Engineer: What surface of the target does the binder cover?

Analyst: The target is methylated-DNA--protein-cysteine methyltransferase, a DNA repair protein. The binder, a 93-residue miniprotein, lies across a strand and loop near its N-terminus and several helices, where aromatic side chains sit among arginines. Every structure and binding outcome here is a computed prediction, with no experiment behind it.

Engineer: The target sequence is: MHPIMIKSKSYPMPAALRAPYTAQHRITSPLGEILLARTADGLAGLWFEGQKDHPGGLSAPWQADDPLLLQTERELDAFWRGEPTEFSAPLDLHGTAFQRAVWQALLTIPTGHTTSYRSIAERVGTLSACRAVGAAVGRNPVSIIVPCHRVIGSSGGLTGYAGGLERKVALLRLEGVLAV

The starting binder is: SKEEKAEKALKKAEKILEKIEKSKEQDEKLEEKFSMYVGEYIDLGGPGSKKLIKLVKKFFDTVEKKGFDKNQAFDILRDFVDDEELMKVLLQV

Folding the sequences together gives this model.
């Protein structure tokens, strides 16, 4: 149990990092190294090297041959080639109910489209709308597949991305949102 | 006014905490509402209010007393309050 340590030097681990991971694997990509991780129920982590909230490594076994992680790698390979990609690996998103609601709303944003933080906030029905939604968007544990890079400011500003603005720009260009 | 809106948010958070105190089981939606109003108060009035500090302390004391999941309560509060602002409040509690 992770107690609440009000006067401690550390906060409790985020819910996503407390997921019951059963396997992890590192892959290469045009945007740098990616850590993939799964639970018994599905893909639960996808982090770019150096991104905010990257776990570094998990206590799960390193298993390059895990069937779901291999499937995810193949689907990512198609995605990098610009192919029409439907990610079919089941997801197991660990987070608060609010975080999961935000992440589920992100999953409805089609490739080649964007939405605003305000639109997401309206969909999830929160009074602390844009700032809280922004925080949840930034804590997305499965980059690319849960498409937080598709959320931009109402005036078109990119605002931020856990993987860095260069990666956000690259992803949006790959998807045809931004010109090359 | 900004001050009136902040006081209203604080009163709403207090009312939600009363509901949490009466609940037999941990209710994630009540904790979410409480945390949302705490975040609103901080946005309008800042984290240094003695009333806010006492309220957040009472919230965590209630969670502990009732045997509720402290990690869940903290995670939910963190959804609506920036880590930096949350630390400022918690270090005063």
């Amino acid at each position: 149990m992770h107690p609440i340590m009000i006067k401690s030097k550390s906060y409790p681990m985020p819910a996503a990092l407390r997921a019951p991971y059963t396997a992890q694997h590192r892959i290469t990509s045009p945007l740098g190294e990616i850590l993939l991780a799964r639970t018994a129920d599905g893909l639960a982590g996808l982090w770019f090297e150096g991104q905010k909230d990257h776990p570094g490594g998990l206590s799960a076994p390193w298993q390059a041959d895990d069937p779901l992680l291999l499937q995810t790698e193949r689907e990512l390979d198609a995605f990098w080639r610009g192919e029409p990609t439907e990610f079919s690996a089941p997801l197991d998103l660990h987070g608060t109910a609010f975080q999961r609601a935000v992440w589920q709303a992100l999953l409805t944003i089609p490739t080649g489209h964007t939405t605003s933080y305000r639109s997401i906030a309206e969909r999830v029905g929160t009074l602390s709308a844009c700032r809280a939604v922004g925080a949840a968007v930034g804590r997305n544990p499965v980059s690319i597949i849960v498409p937080c890079h598709r959320v931009i400011g109402s005036s078109g500003g990119l605002t931020g991305y856990a993987g860095g603005l260069e990666r956000k720009v690259a992803l949006l260009r790959l998807e045809g949102v931004l010109a090359v | 006014s900004k001050e009136e809106k902040a006081e209203k948010a604080l009163k709403k958070a207090e009312k939600i905490l009363e509901k949490i105190e009466k609940s037999k089981e941990q209710d994630e939606k009540l904790e979410e509402k409480f945390s949302m109003y705490v975040g609103e108060y901080i946005d309008l009035g800042g984290p240094g209010s003695k009333k806010l500090i006492k309220l957040v302390k009472k919230f965590f004391d209630t969670v502990e007393k009732k045997g509720f999941d402290k990690n869940q309560a903290f995670d939910i509060l963190r959804d609506f309050v920036d880590d930096e602002e949350l630390m400022k409040v918690l270090l005063q509690v």

We'll call the best design so far the template, and compare each candidate with it. The binder's Phe74, in helix 4, rests against the target's Tyr11 and Pro12. If F74I were made, would binding suffer?

Analyst: No, it is predicted to hold steady, and the template stays. Ile74 keeps Pro12 but loses Tyr11. The binder shifts, bringing its Asp79 to the target's Gln99 and its Phe80 to Ala129, which may compensate.

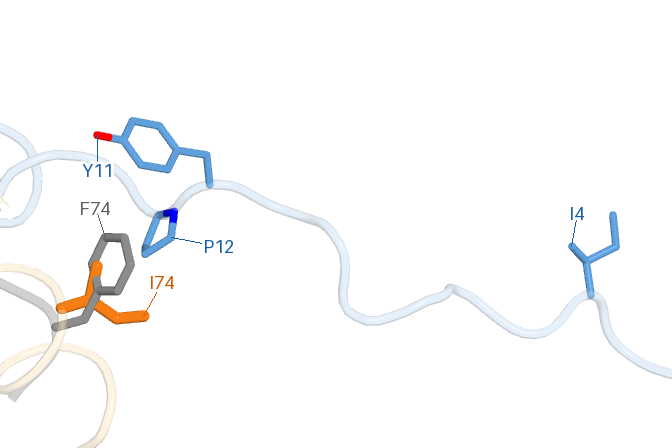
F74I beside the target's Tyr11 and Pro12, with the old side chain gray, the new one orange and target residues blue. Dashes in these pictures mark polar contacts in a single prediction; the description keeps to bonds found in a majority of the models.

Engineer: The binder's Phe80, also in helix 4, sits against the target's Phe98 and Ala132, and its backbone hydrogen-bonds to Arg131. Say what F80L does to the interaction.

Analyst: It loosens the predicted interaction greatly, leaving no reliable bound arrangement. Leucine is still hydrophobic, so this patch probably needs the size and flat face of the ring.

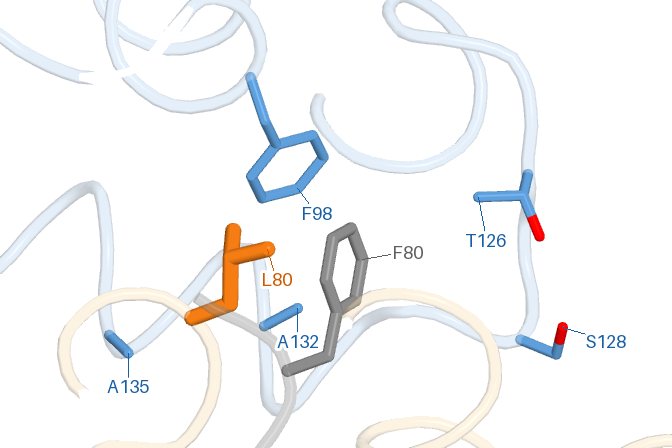
F80L with the target's Phe98, Ala132 and Ala135.

Engineer: The binder's Phe60, in helix 3, has no lasting contact with the target. Is the F60Y variant worse at binding than the template?

Analyst: Yes, it is predicted to be worse, even though Tyr60 reaches the target's Lys9. Perhaps this position supports the binder's own hydrophobic packing, where an added hydroxyl is unwelcome.

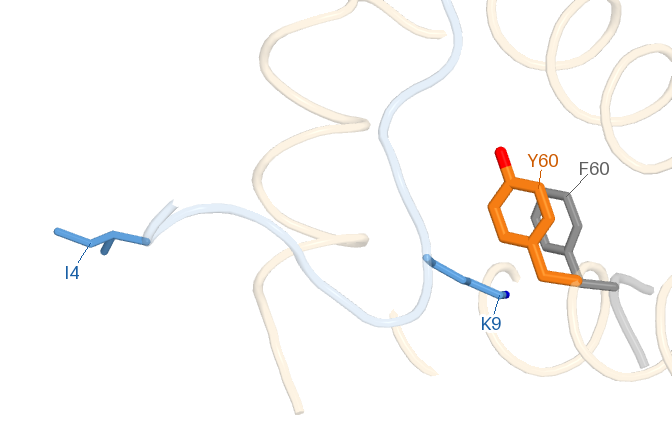
F60Y near the target's Ile4 and Lys9.

Engineer: The binder's Glu32, in helix 2, grazes the target's Phe98. Its Phe74 meets Tyr11 and Pro12, and its loop residue Asp82 brushes Arg131. Does E32Y/F74I/D82Q help or hurt?

Analyst: It hurts badly in the prediction, which finds no convincing complex. F74I was tolerated alone, so suspicion falls on the other replacements or on the combination, but they can't be separated here.

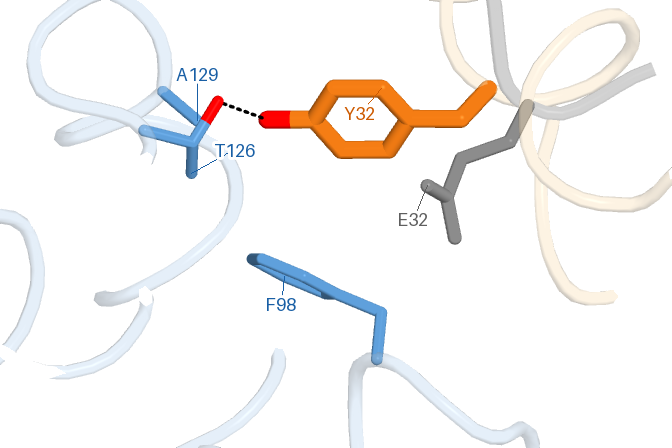
E32Y with the target's Phe98, Thr126 and Ala129.

Engineer: The binder's Asp43, in helix 2, lies against the target's Arg131 and forms a salt bridge with it. Would D43K likely compromise the binder's hold?

Analyst: Yes, the modelled hold weakens. Lys43 makes no lasting contact, and the binder shifts, its Phe80 gaining Ala129 but losing the backbone bond to Arg131. The likely cause is that a positive side chain cannot pair with arginine as the acid did.

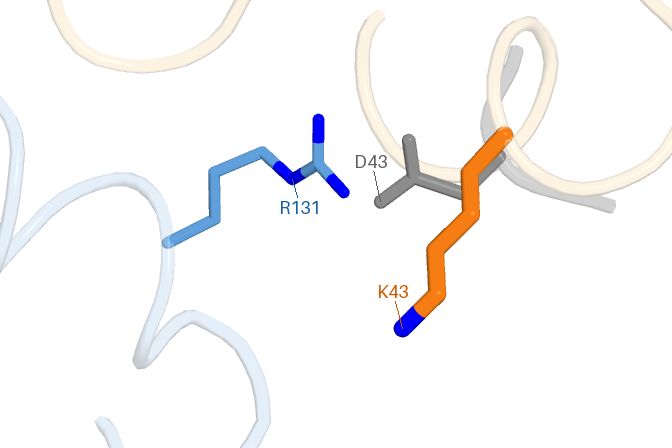
D43K and the target's Arg131.

Engineer: The binder's Glu28, in the same helix, hydrogen-bonds to the backbone of the target's Ala97. With E28R, is binding tightened or loosened?

Analyst: Loosened a great deal, by the look of the prediction, with no dependable placement of the binder. Glutamate can accept a hydrogen bond from a backbone NH, whereas arginine's side chain is a donor, so the replacement probably removes an anchor.

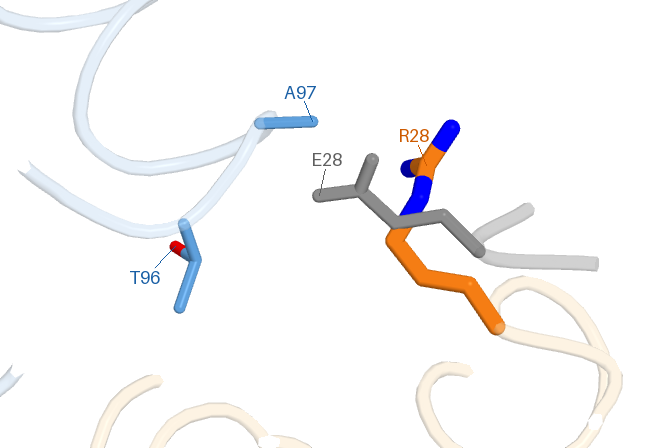
E28R beside the target's Thr96 and Ala97.

Engineer: The binder's Asp75, in helix 4, forms a salt bridge with the target's Arg18. If D75Q were made, would binding suffer?

Analyst: Yes, predicted binding suffers. Gln75 hydrogen-bonds to the backbone of the target's Ala15 and touches Leu17, while the binder moves and its Phe80 again trades the Arg131 bond for Ala129. These neutral contacts apparently don't repay the lost charge pair.

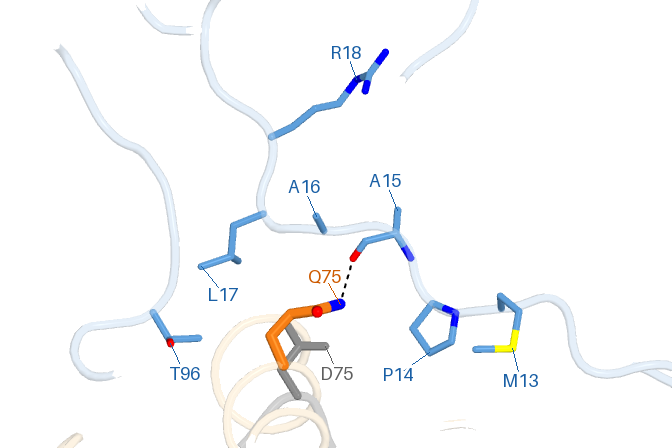
D75Q among the target's Ala15, Leu17 and Arg18.

Engineer: The binder's Arg78, a turn further along, hydrogen-bonds to the backbone of the target's Pro12, but sits near the positive Arg139. Say what R78A does to the interaction.

Analyst: It loosens it severely in the model, and no credible complex remains. Alanine removes the clash of charges but cannot reach the backbone carbonyl. Arginine's bond and bulk seem to be worth much more than the repulsion costs.

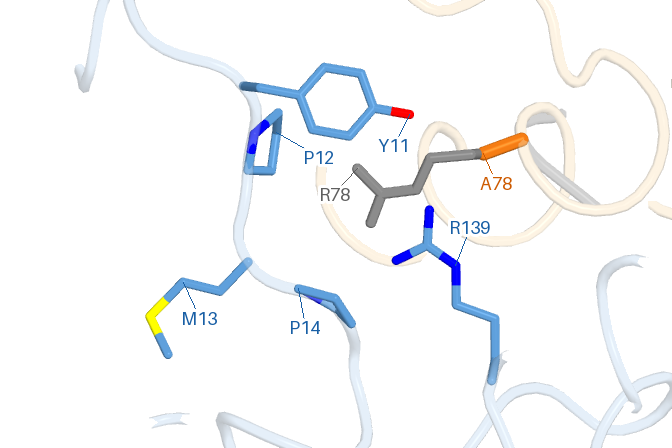
R78A with the target's Pro12 and Arg139.

Engineer: Back to the binder's Phe60, which has no steady partner on the target. Is F60E worse at binding than the template?

Analyst: Yes, far worse by prediction, with no trustworthy binding position. Interface contacts don't explain it. If the ring helps hold the binder's fold, a charge would be more disruptive than a hydroxyl, which fits both replacements here.

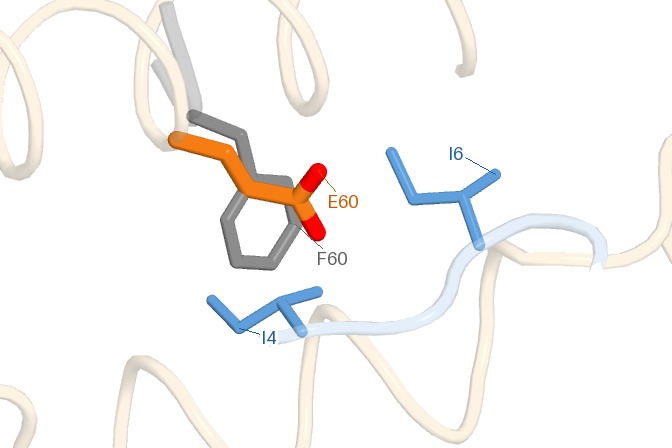
F60E laid onto the earlier design's pose, near the target's Ile4 and Ile6.

Engineer: The binder's Leu91, in helix 5, also lacks a lasting target contact. Does L91K help or hurt?

Analyst: It helps predicted binding, and this candidate becomes the template. Lys91 makes no steady contact either, so the reason is unclear. Lysine may simply suit an exposed position better than leucine.

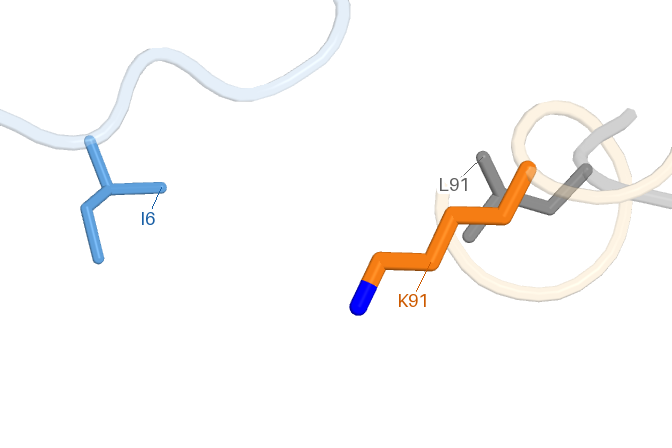
L91K near the target's Ile6.

Engineer: The binder's Ile76, in helix 4, leans on the target's Thr96. Would I76V likely compromise the hold?

Analyst: Unlikely; the hold is predicted to tighten, and I76V joins L91K in the template. Val76 still meets Thr96, and the binder's Glu28 now nestles against Ala97. Removing a methylene group may let the surfaces settle closer.

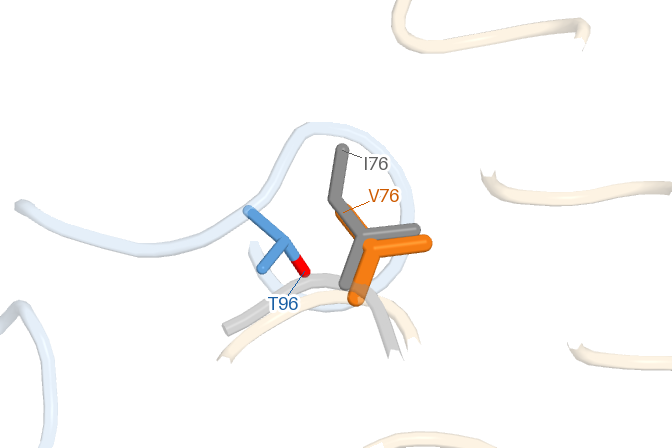
I76V against the target's Thr96.

Engineer: The binder's Lys70, early in helix 4, doesn't engage the target consistently. With K70E, is binding tightened or loosened?

Analyst: Seemingly neither, in the prediction, so the template keeps lysine. Glu70 does form a salt bridge with the target's Lys9, but an exposed pair may gain little over contact with water.

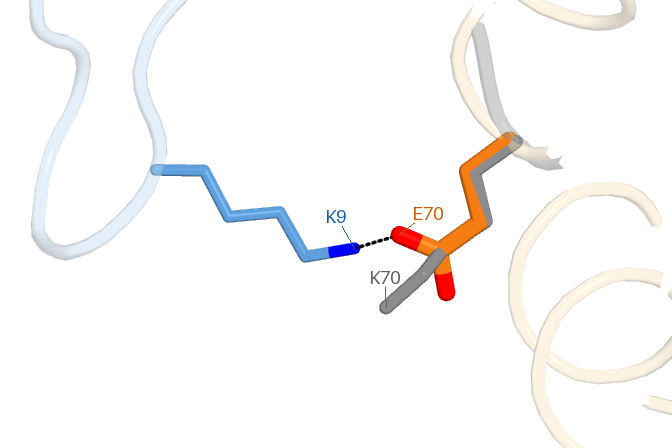
K70E and the target's Lys9.

Engineer: Val93, the binder's C-terminal residue, has no stable contact with the target. If V93I were made, would binding suffer?

Analyst: No, it is expected to hold steady. Ile93 finds no lasting partner either, so the extra carbon probably has little to act on. The template is unchanged.

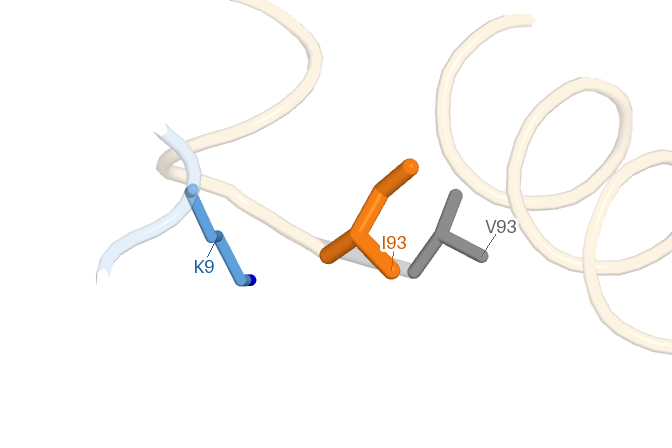
V93I near the target's Lys9.

Engineer: The binder's Glu28 bonds to and rests on the target's Ala97, its Glu32 skims Phe98, and its Leu90, in helix 5, has no steady contact. Say what E28Q/E32Y/L90A does to the interaction.

Analyst: It loosens it drastically, and the prediction no longer settles on a complex. Glutamine could weaken the Ala97 bond, tyrosine could crowd Phe98, or alanine could undermine the binder's packing. E32Y appears in both this collapse and the earlier triple's, but never alone, so it is only a suspect.

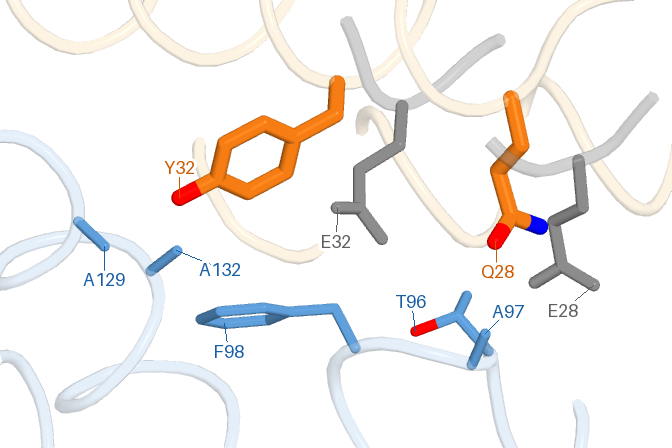
E28Q and E32Y with the target's Thr96, Ala97 and Phe98.

Engineer: The binder's Asp82 makes only glancing contact with the target's Arg131. Is D82E worse at binding than the template?

Analyst: No, it is predicted to be equivalent, and isn't carried forward. Glu82 keeps the charge and still only brushes Arg131. Elsewhere the binder's Glu32 settles onto Phe98 while its Asn71 leaves Arg18, apparently an even trade.

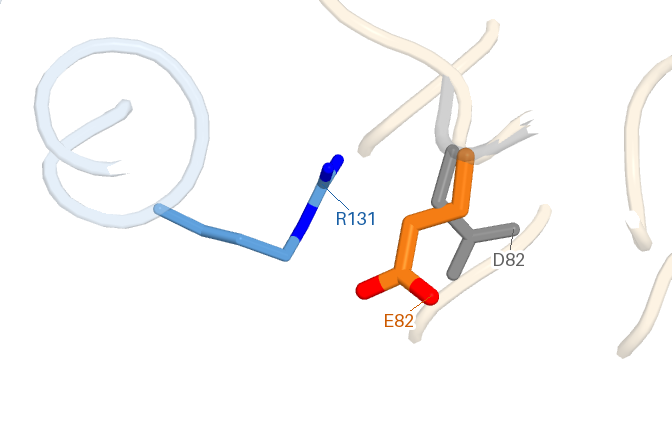
D82E beside the target's Arg131.

Engineer: The binder's Met87, in helix 5, lies against the target's Tyr11. Does M87V help or hurt?

Analyst: Neither, as modelled, and the template keeps methionine. The shorter Val87 loses steady contact and the binder shifts, which suggests that methionine's contact with Tyr11 contributes little.

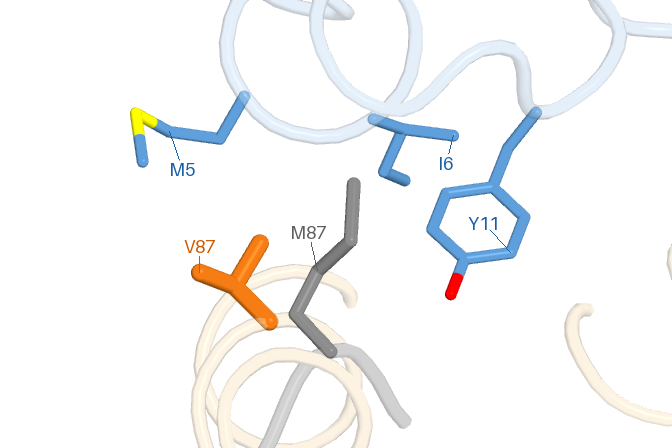
M87V with the target's Ile6 and Tyr11.

Engineer: In this template the binder's Phe80 touches the target's Phe98, Ala129 and Ala132, with its backbone bonded to Arg131. Would F80N likely compromise the hold?

Analyst: Yes, the predicted hold is far weaker. Asn80 keeps the backbone bond but loses the hydrophobic contacts. The binder's Glu28 also stops resting on Ala97, though its Asp75 gains Ala15. As with leucine, the missing ring is the likely cause.

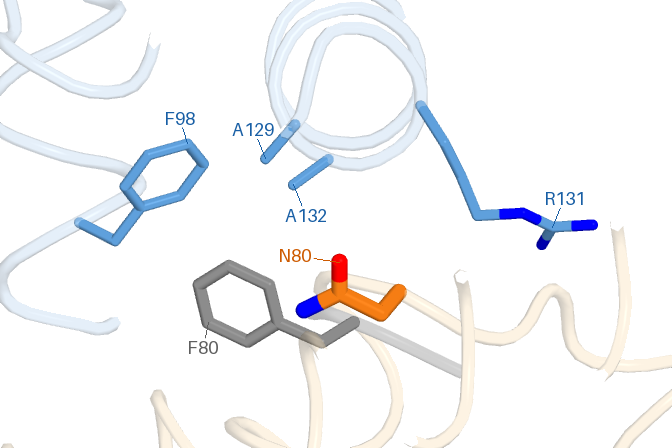
F80N among the target's Phe98, Ala129, Arg131 and Ala132.

Engineer: The binder's Glu32 just reaches the target's Phe98, its Met87 meets Tyr11, and its Val93 has no regular partner. With E32Q/M87Y/V93I, is binding tightened or loosened?

Analyst: Tightened, by the look of the prediction, and all three enter the template. Gln32 lies against Phe98, Tyr87 meets the target's Ile6, and Ile93 lightly touches Lys7 and Lys9. A neutral amide may suit the aromatic neighbour better than a charge, and tyrosine offers isoleucine a broad face. V93I alone was neutral, but no single replacement can be given the credit.

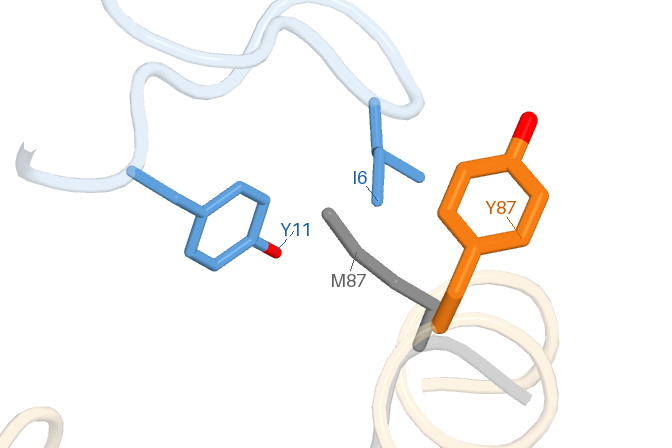
M87Y beside the target's Ile6 and Tyr11.

Engineer: Which design is best overall?

Analyst: That last candidate, carrying E32Q/I76V/M87Y/L91K/V93I. Its predicted binding is far better than the starting design's, and its interface is modelled with confidence.

Its sequence is: SKEEKAEKALKKAEKILEKIEKSKEQDEKLEQKFSMYVGEYIDLGGPGSKKLIKLVKKFFDTVEKKGFDKNQAFDVLRDFVDDEELYKVLKQI

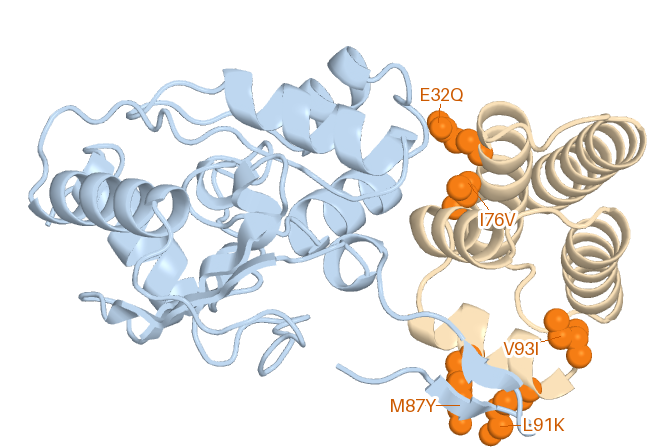
The whole final complex, with the target pale blue, the binder pale orange and the side chains that differ from the start as orange spheres.

Engineer: So what does this target want from a binder?

Analyst: The predictions favor an aromatic ring at binder position 80, covering the target's Phe98, Ala129 and Ala132. Around it they favor acids at binder positions 43 and 75, facing Arg131 and Arg18, and hydrogen bonds from the binder's Glu28 and Arg78 to the backbones of Ala97 and Pro12. The binder's Asp79 also bonds to Thr96, and its Asp83 pairs with Arg139, though neither was varied.

At binder position 76, valine is favored over isoleucine against Thr96, while position 74 accepts phenylalanine or isoleucine against Pro12. In the best model, the binder's Gln32 meets Phe98, and its Tyr87, Leu90 and Lys91 gather around Ile6, although their separate contributions there are unknown.

The predictions argue against replacing the ring at 80 with a smaller side chain, reversing or removing the paired charges, giving up the bonds from Glu28 and Arg78, or making the binder's Phe60 more polar. Tyrosine at 32 calls for caution. A new contact is not enough in itself, since several candidates gain one with no predicted benefit.